# Mutations in a minibinder against a DUF1330 domain-containing protein

The target is a DUF1330 domain-containing protein from Gammaproteobacteria.

Target sequence: MAAYLLAVCEVTNRTEELKEYQVKSAELIAKYGGKYVIRGPSAENIEGDGLQGKFVVLSKWQSIDDVHAFVNGDEYQNNVKHLRDGTGNYHIAIYEGA

Starting binder sequence: SKKEEEIYDALEELAKELLKEKFPEEFENEIDALSAALAAIVMDFDNPEEFAVSFFREHPSRKWSEESIEIMAEIVSELLEKLKELQ

The two are predicted to dock like this:
């Protein structure tokens, strides 16, 4: 069953480390089998302002196990995740199906 | 204006082609990861060639020869030219 990793990102402090995070996370996501589907702000907001000024990163994966291998793995958790510390507010979830 | 994800996809496609050309048979299991990294370097950095050299020299998973690092910087230069065409 396909899985999806969704991140809703509000960047409040754009650091050089955040730029490193973006490169290293893109490499790891691809290494673990993820494919980006959406990367950017909304094209337009239809209702509410909850996504105003935020951007979405959505990746598609062959299985939820592949997402877990990336998200919970040592490479991401120990070497990459900290590069975005203090840079913004992030809401991240895993979805399955459709 | 072009969607940012469409630009990433075009840069990744070109990176895959250049990696296969410059390093035949060397990166079959890594080509997607390397292409993603190269595209992100070009999109996110003011001096992408300089960052690419540092990134591959200090890469945690693979030891890159200086010759291979120079080739990666050349690939970044070609991706920069492609980016100018897409913008």

All structures and binding effects here are computational predictions, not experimental measurements.

## Design 1: Ile41→Met

The Ile41→Met variant shows improved predicted binding over the starting binder. Position 41 sits in the binder's second helix, and both side chains rest against Val23 on a target helix. Since the partner is the same, the gain may come from flexible, unbranched methionine fitting the valine more comfortably. Met41 is carried forward.

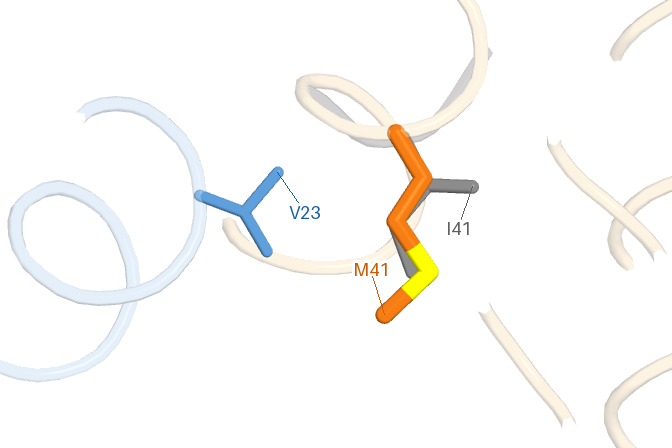
Ile41→Met beside target Val23, with the old side chain in gray, the new one in orange and the target in blue. The close-ups each come from a single predicted structure, whose polar contacts are dashed; the text follows the consensus of the predictions, so the two can differ.

## Design 2: Phe45→Glu

Against the target, the Phe45→Glu variant is predicted to perform far worse than the best design so far. Phe45, in a binder loop, covers target Lys19 and Val23, whereas the glutamate variant has no reliable docked position. Glutamate could in principle pair with the lysine, but that probably cannot repay the loss of a ring shielding nonpolar surface. Phe45 stays.

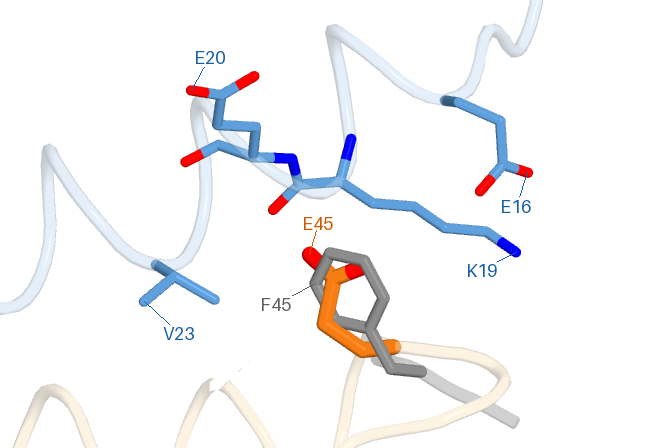
Phe45→Glu laid onto the earlier pose, with target Glu16, Lys19, Glu20 and Val23.

## Design 3: Phe55→Val

With Phe55→Val, the prediction is a much looser binder than the best design so far. Phe55, in the binder's third helix, spans target Val23, Lys24 and Glu27. With valine, the complex cannot be modelled with confidence. Being hydrophobic is apparently not enough, as valine is probably too short to cover this stretch. The mutation is dropped.

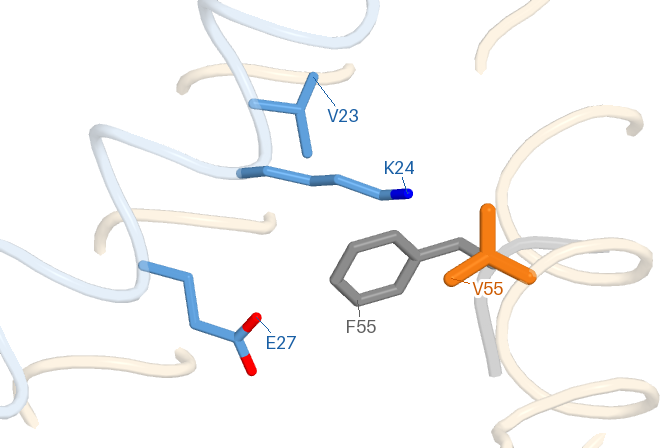
Phe55→Val superimposed on the earlier pose, with target Val23, Lys24 and Glu27.

## Design 4: Ser1→Tyr

The Ser1→Tyr variant shows essentially unchanged predicted binding. At the binder's N-terminus, Ser1 makes a backbone-to-backbone hydrogen bond with target Arg39, while tyrosine finds no lasting partner. Losing the bond costs little, which suggests that this end of the chain is a minor anchor. Ser1 is retained.

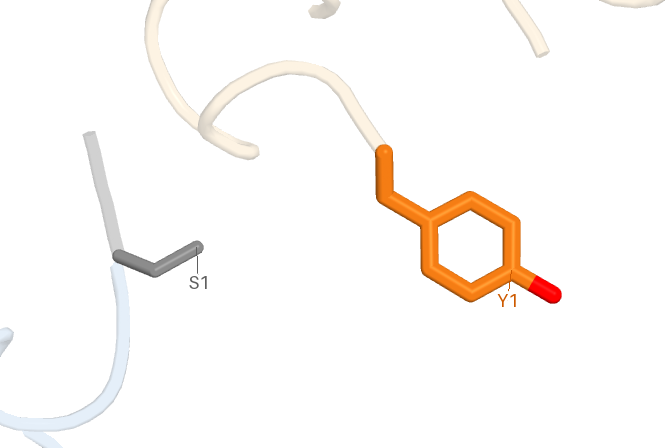
Ser1→Tyr with the old binder laid onto the new pose and no target residue near enough to draw.

## Design 5: Glu5→Val

The Glu5→Val variant is expected to perform on par with the best design so far. In the binder's first helix, Glu5 forms a salt bridge with target Arg39; valine instead leans on the target's strand residues Val37 and Ile38. Elsewhere, binder Asp44 gains a bridge to Arg39, and binder Glu12 replaces Asp32 as the partner of target Lys35. These gains and losses may roughly cancel, and valine is not adopted.

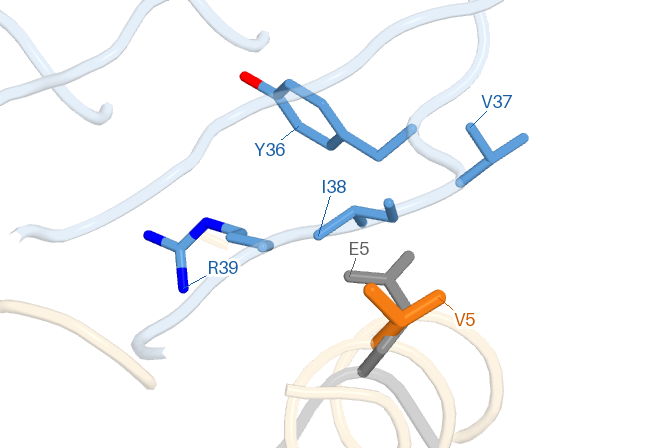
Glu5→Val beside target Tyr36, Val37, Ile38 and Arg39.

## Design 6: Ala37→His

For Ala37→His, the computed outcome is far weaker binding than the best design so far. Ala37, in the binder's second helix, sits against target Glu27, and the histidine variant gives no trustworthy bound arrangement. The helices probably approach closely enough here to admit a methyl group but not a ring. Ala37 stays.

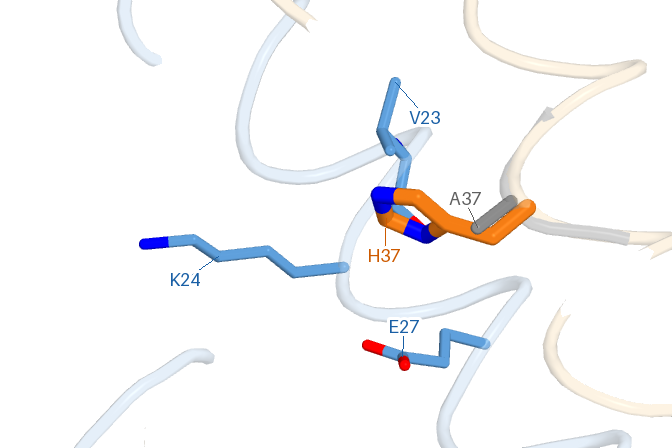
Ala37→His laid onto the earlier pose, with target Val23, Lys24 and Glu27.

## Design 7: Glu12→Asp and Asp32→Pro

The variant with Glu12→Asp and Asp32→Pro shows greatly reduced predicted binding. Beforehand, Glu12 in the binder's first helix only grazes target Arg39, and Asp32 in the second forms a salt bridge with target Lys35. Afterwards, the binder's placement is uncertain. Proline removes a charge and constrains the backbone, while aspartate has less reach than glutamate and favors helices less. Either could contribute, and both are discarded.

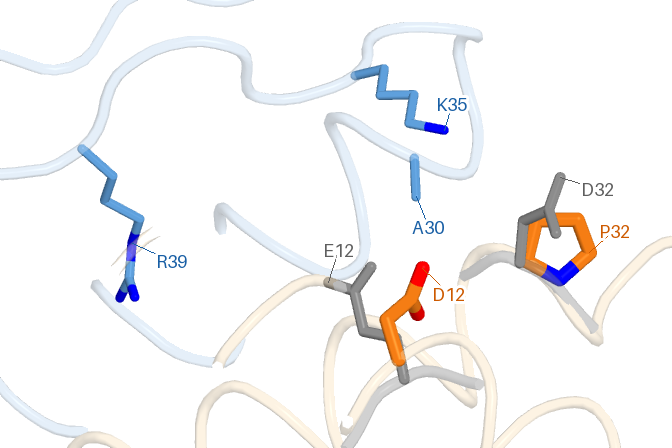
Asp32→Pro and Glu12→Asp with target Ala30, Lys35 and Arg39.

## Design 8: Tyr8→Phe and Ala36→Asn

Against the target, the variant combining Tyr8→Phe and Ala36→Asn is predicted to fare much worse than the best design so far. Tyr8, in the binder's first helix, lies against target Arg39, and Ala36, in the second, meets target Ala26. No dependable complex emerges for the variant. One mutation removes a hydroxyl and the other puts a larger, polar group into an alanine-to-alanine contact, but this design cannot separate their effects. Neither is kept.

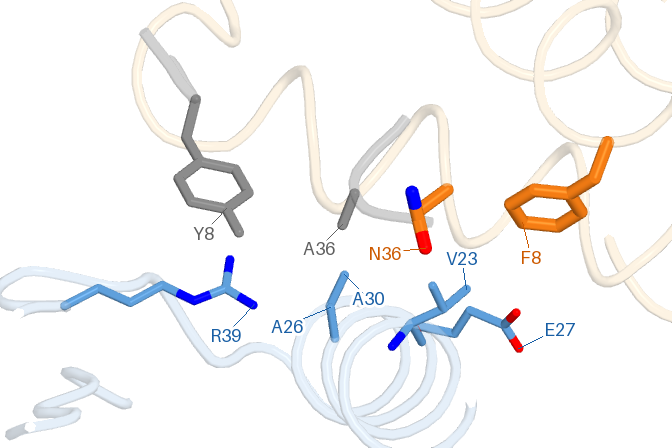
Ala36→Asn and Tyr8→Phe with target Val23, Ala26, Glu27, Ala30 and Arg39.

## Design 9: Glu5→Leu

With Glu5→Leu, the prediction is a tighter binder than the best design so far. Position 5 gives up its salt bridge to target Arg39 and settles against target Tyr36 and Val37. Binder Glu4 and Asp44 now pair with Arg39, and binder Tyr8 shifts from that arginine toward Tyr36.

Valine also gave up the bridge, without a net benefit. Leucine's longer reach may let it fit the strand better while other acidic residues look after the arginine. Leu5 is carried forward with Met41.

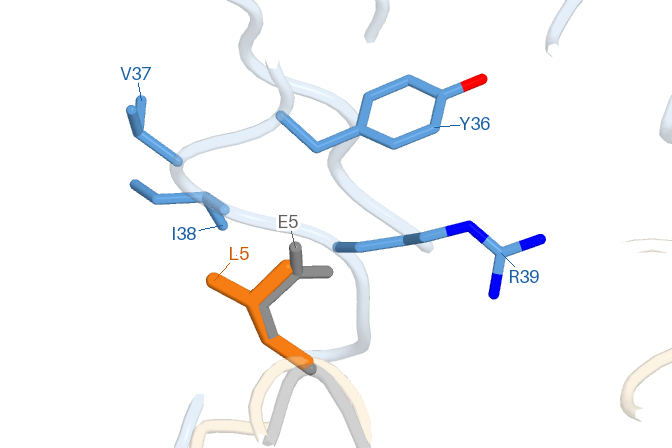
Glu5→Leu beside target Tyr36, Val37, Ile38 and Arg39.

## Design 10: Glu49→Ala and Phe55→Tyr

The variant with Glu49→Ala and Phe55→Tyr shows improved predicted binding. Both positions lie in the binder's third helix, where residue 49 has no persistent target contact before or after. Tyr55 preserves the ring's packing against target Val23, Lys24 and Glu27 and adds a hydrogen bond to Glu27. That bond is a plausible explanation, but alanine could help indirectly by stabilizing the helix, and neither mutation is tested alone. Both are carried forward.

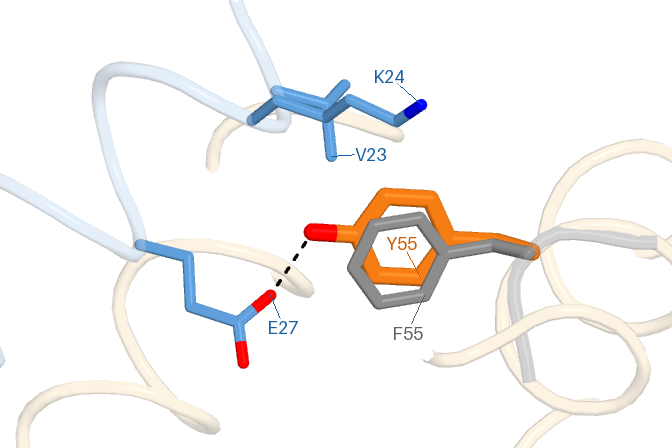
Phe55→Tyr beside target Val23, Lys24 and Glu27.

## Design 11: Ala36→Asn and Ser61→Glu

The variant pairing Ala36→Asn with Ser61→Glu is expected to perform worse than the best design so far. Asn36 still touches target Ala26, hydrogen bonds to its backbone and reaches target Ala30. In a binder loop, Ser61 has no steady partner, whereas Glu61 bridges to target Lys31 but also approaches the like-charged target Glu75. Binder Asp9 and Glu12 gain salt bridges to target Lys35.

Added polar contacts need not be a net gain. The cost of burying an amide, or repulsion from Glu75, may outweigh them here. Both mutations are dropped.

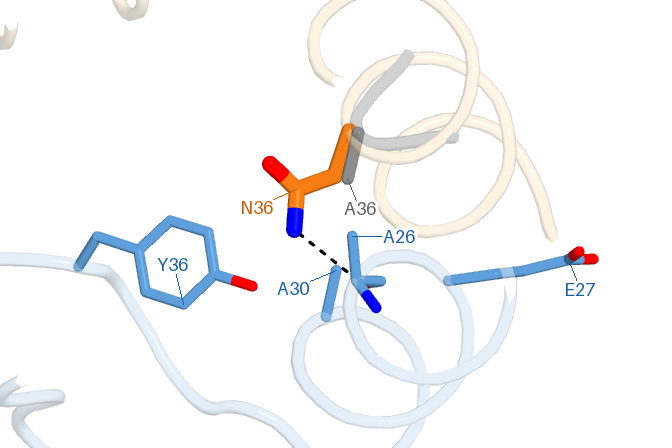
Ala36→Asn among target Ala26, Glu27, Ala30 and Tyr36.

## Design 12: Tyr8→Phe

For Tyr8→Phe alone, computed binding is about level with the best design so far. Either ring lies against target Tyr36 and Arg39, so the hydroxyl seems dispensable. This casts suspicion on Ala36→Asn, shared by designs 8 and 11, although that mutation is never isolated and the binder has changed since design 8. Tyr8 is retained.

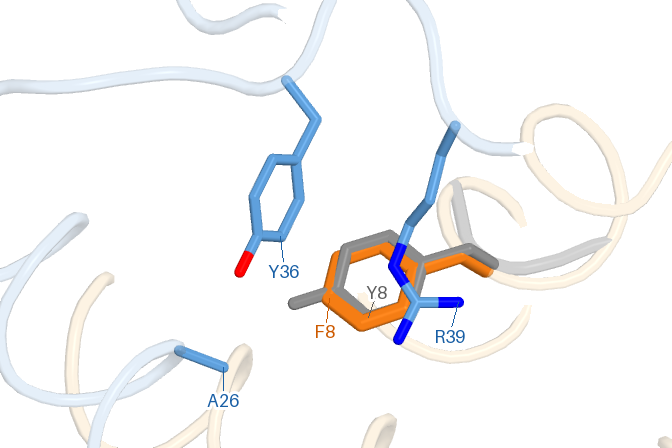
Tyr8→Phe with target Ala26, Tyr36 and Arg39.

## Design 13: Phe45→Glu

The Phe45→Glu variant, now built on the updated binder, shows sharply reduced predicted binding. Replacing the ring that covers target Lys19 and Val23 again leaves no convincing bound structure. The mutations adopted since design 2 apparently cannot make up for this nonpolar contact. Phe45 stays.

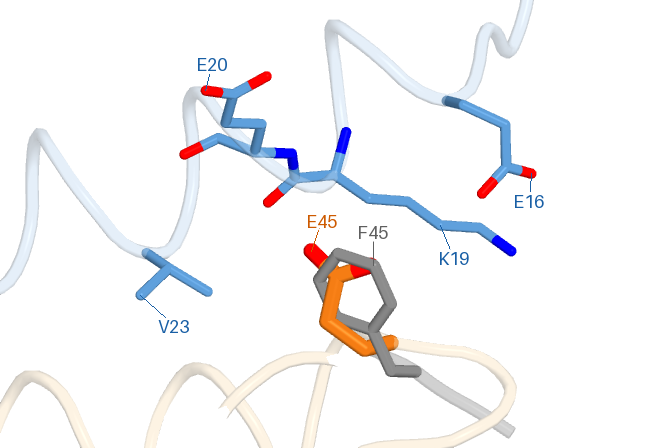
Phe45→Glu superimposed on the earlier pose, near target Glu16, Lys19, Glu20 and Val23.

## Design 14: Phe51→Tyr

Against the target, the Phe51→Tyr variant is predicted to perform about as well as the best design so far. Phe51, in the binder's third helix, touches target Glu20 and Val23. Tyrosine keeps only the Val23 contact and gains no hydrogen bond to the target, suggesting that covering the valine is the ring's main job. Phe51 is retained.

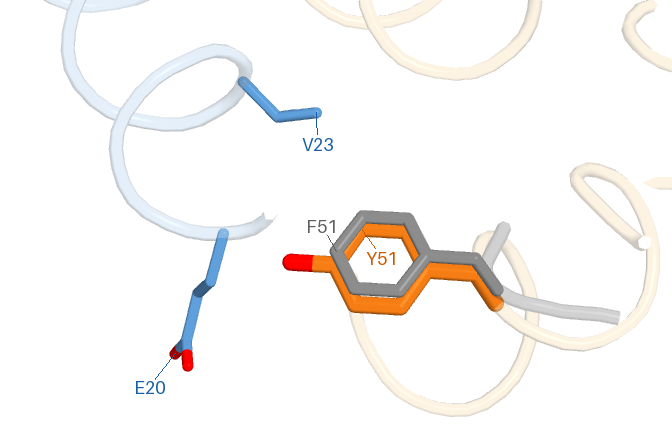
Phe51→Tyr beside target Glu20 and Val23.

## Design 15: Leu5→Lys and Phe45→Leu

With Leu5→Lys and Phe45→Leu, the expected affinity is similar to that of the best design so far. Lys5 holds on to target Val37 but loses Tyr36. Leu45 keeps target Lys19 but loses Val23, and binder Phe51 gains a contact with Lys19.

Lysine's long hydrocarbon stem may partly stand in for leucine at position 5, while leucine at 45 preserves a nonpolar character that glutamate lacks. One mutation could also be masking the other's effect. Neither is adopted.

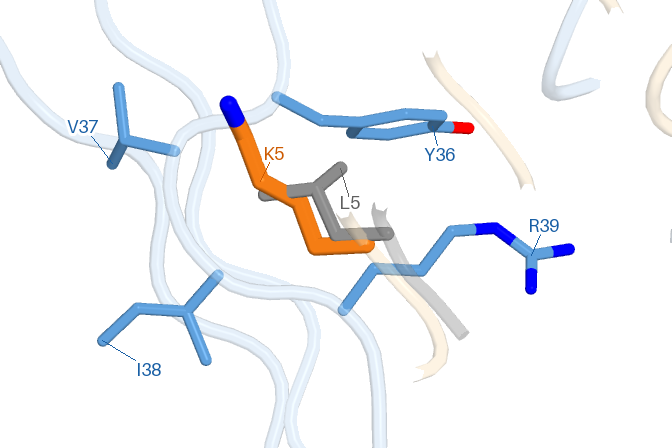
Leu5→Lys beside target Tyr36, Val37, Ile38 and Arg39.

## Design 16: His59→Tyr

The His59→Tyr variant shows little change in predicted binding. From a binder loop, either side chain rests against target Glu27 and hydrogen bonds to it. Both offer a ring with a hydrogen-bond donor, which probably lets them fill the same role. His59 stays.

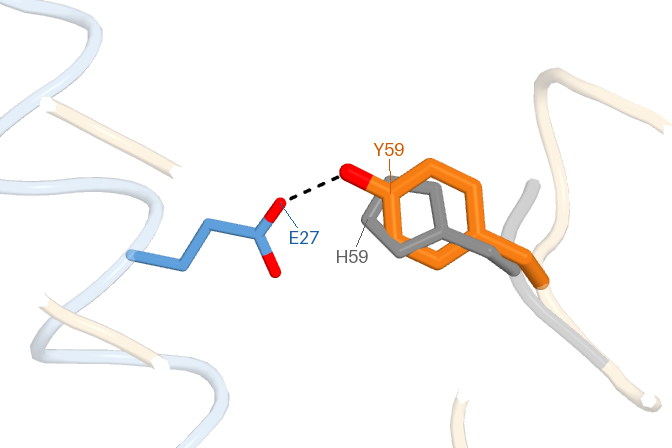
His59→Tyr beside target Glu27.

## The final binder: Glu5→Leu, Ile41→Met, Glu49→Ala and Phe55→Tyr

Design 10 is the best overall. It is predicted to bind far better than the starting binder, and its interface is modelled with confidence.

Final binder sequence: SKKELEIYDALEELAKELLKEKFPEEFENEIDALSAALAAMVMDFDNPAEFAVSYFREHPSRKWSEESIEIMAEIVSELLEKLKELQ

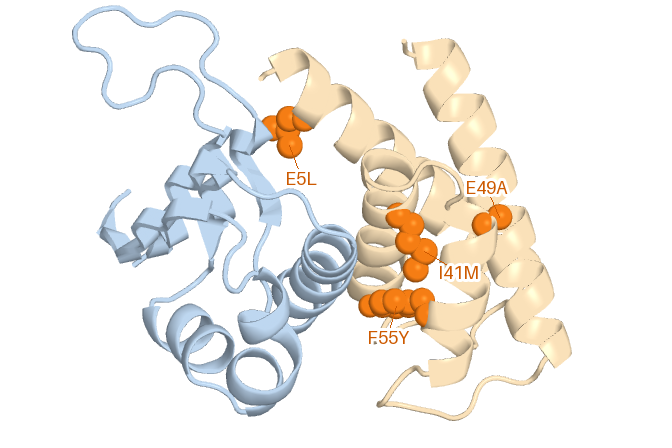
The whole final complex, with the target in pale blue, the binder in pale orange and side chains that differ from the start as orange spheres.

## What this target wants from a binder

The predictions favor nonpolar cover around target Val23, supplied by binder Ala40, Met41, Phe45, Phe51 and Tyr55. Methionine is preferred to isoleucine at 41, and phenylalanine or tyrosine serves at 51. Position 45 appears to need a sizeable hydrophobic side chain, and position 55 an aromatic one. Target Glu27 suits rings that also donate a hydrogen bond, such as tyrosine at binder position 55 and histidine or tyrosine at 59. Where the binder's second helix meets the target helix, small alanine is favored at 37 and probably at 36.

Along the target strand from Tyr36 to Arg39, the predictions favor leucine over glutamate or valine at binder position 5, with lysine possibly tolerated. Either tyrosine or phenylalanine serves at 8, and an acidic neighbor such as binder Glu4 can pair with target Arg39.

The clearest predicted liabilities in the binder are glutamate at 45, valine at 55 and histidine at 37. Asp12 with Pro32 is also disfavored, as are both combinations containing Asn36. Overall, the predictions favor preserving close nonpolar packing and adding polar contacts only where they leave that fit intact.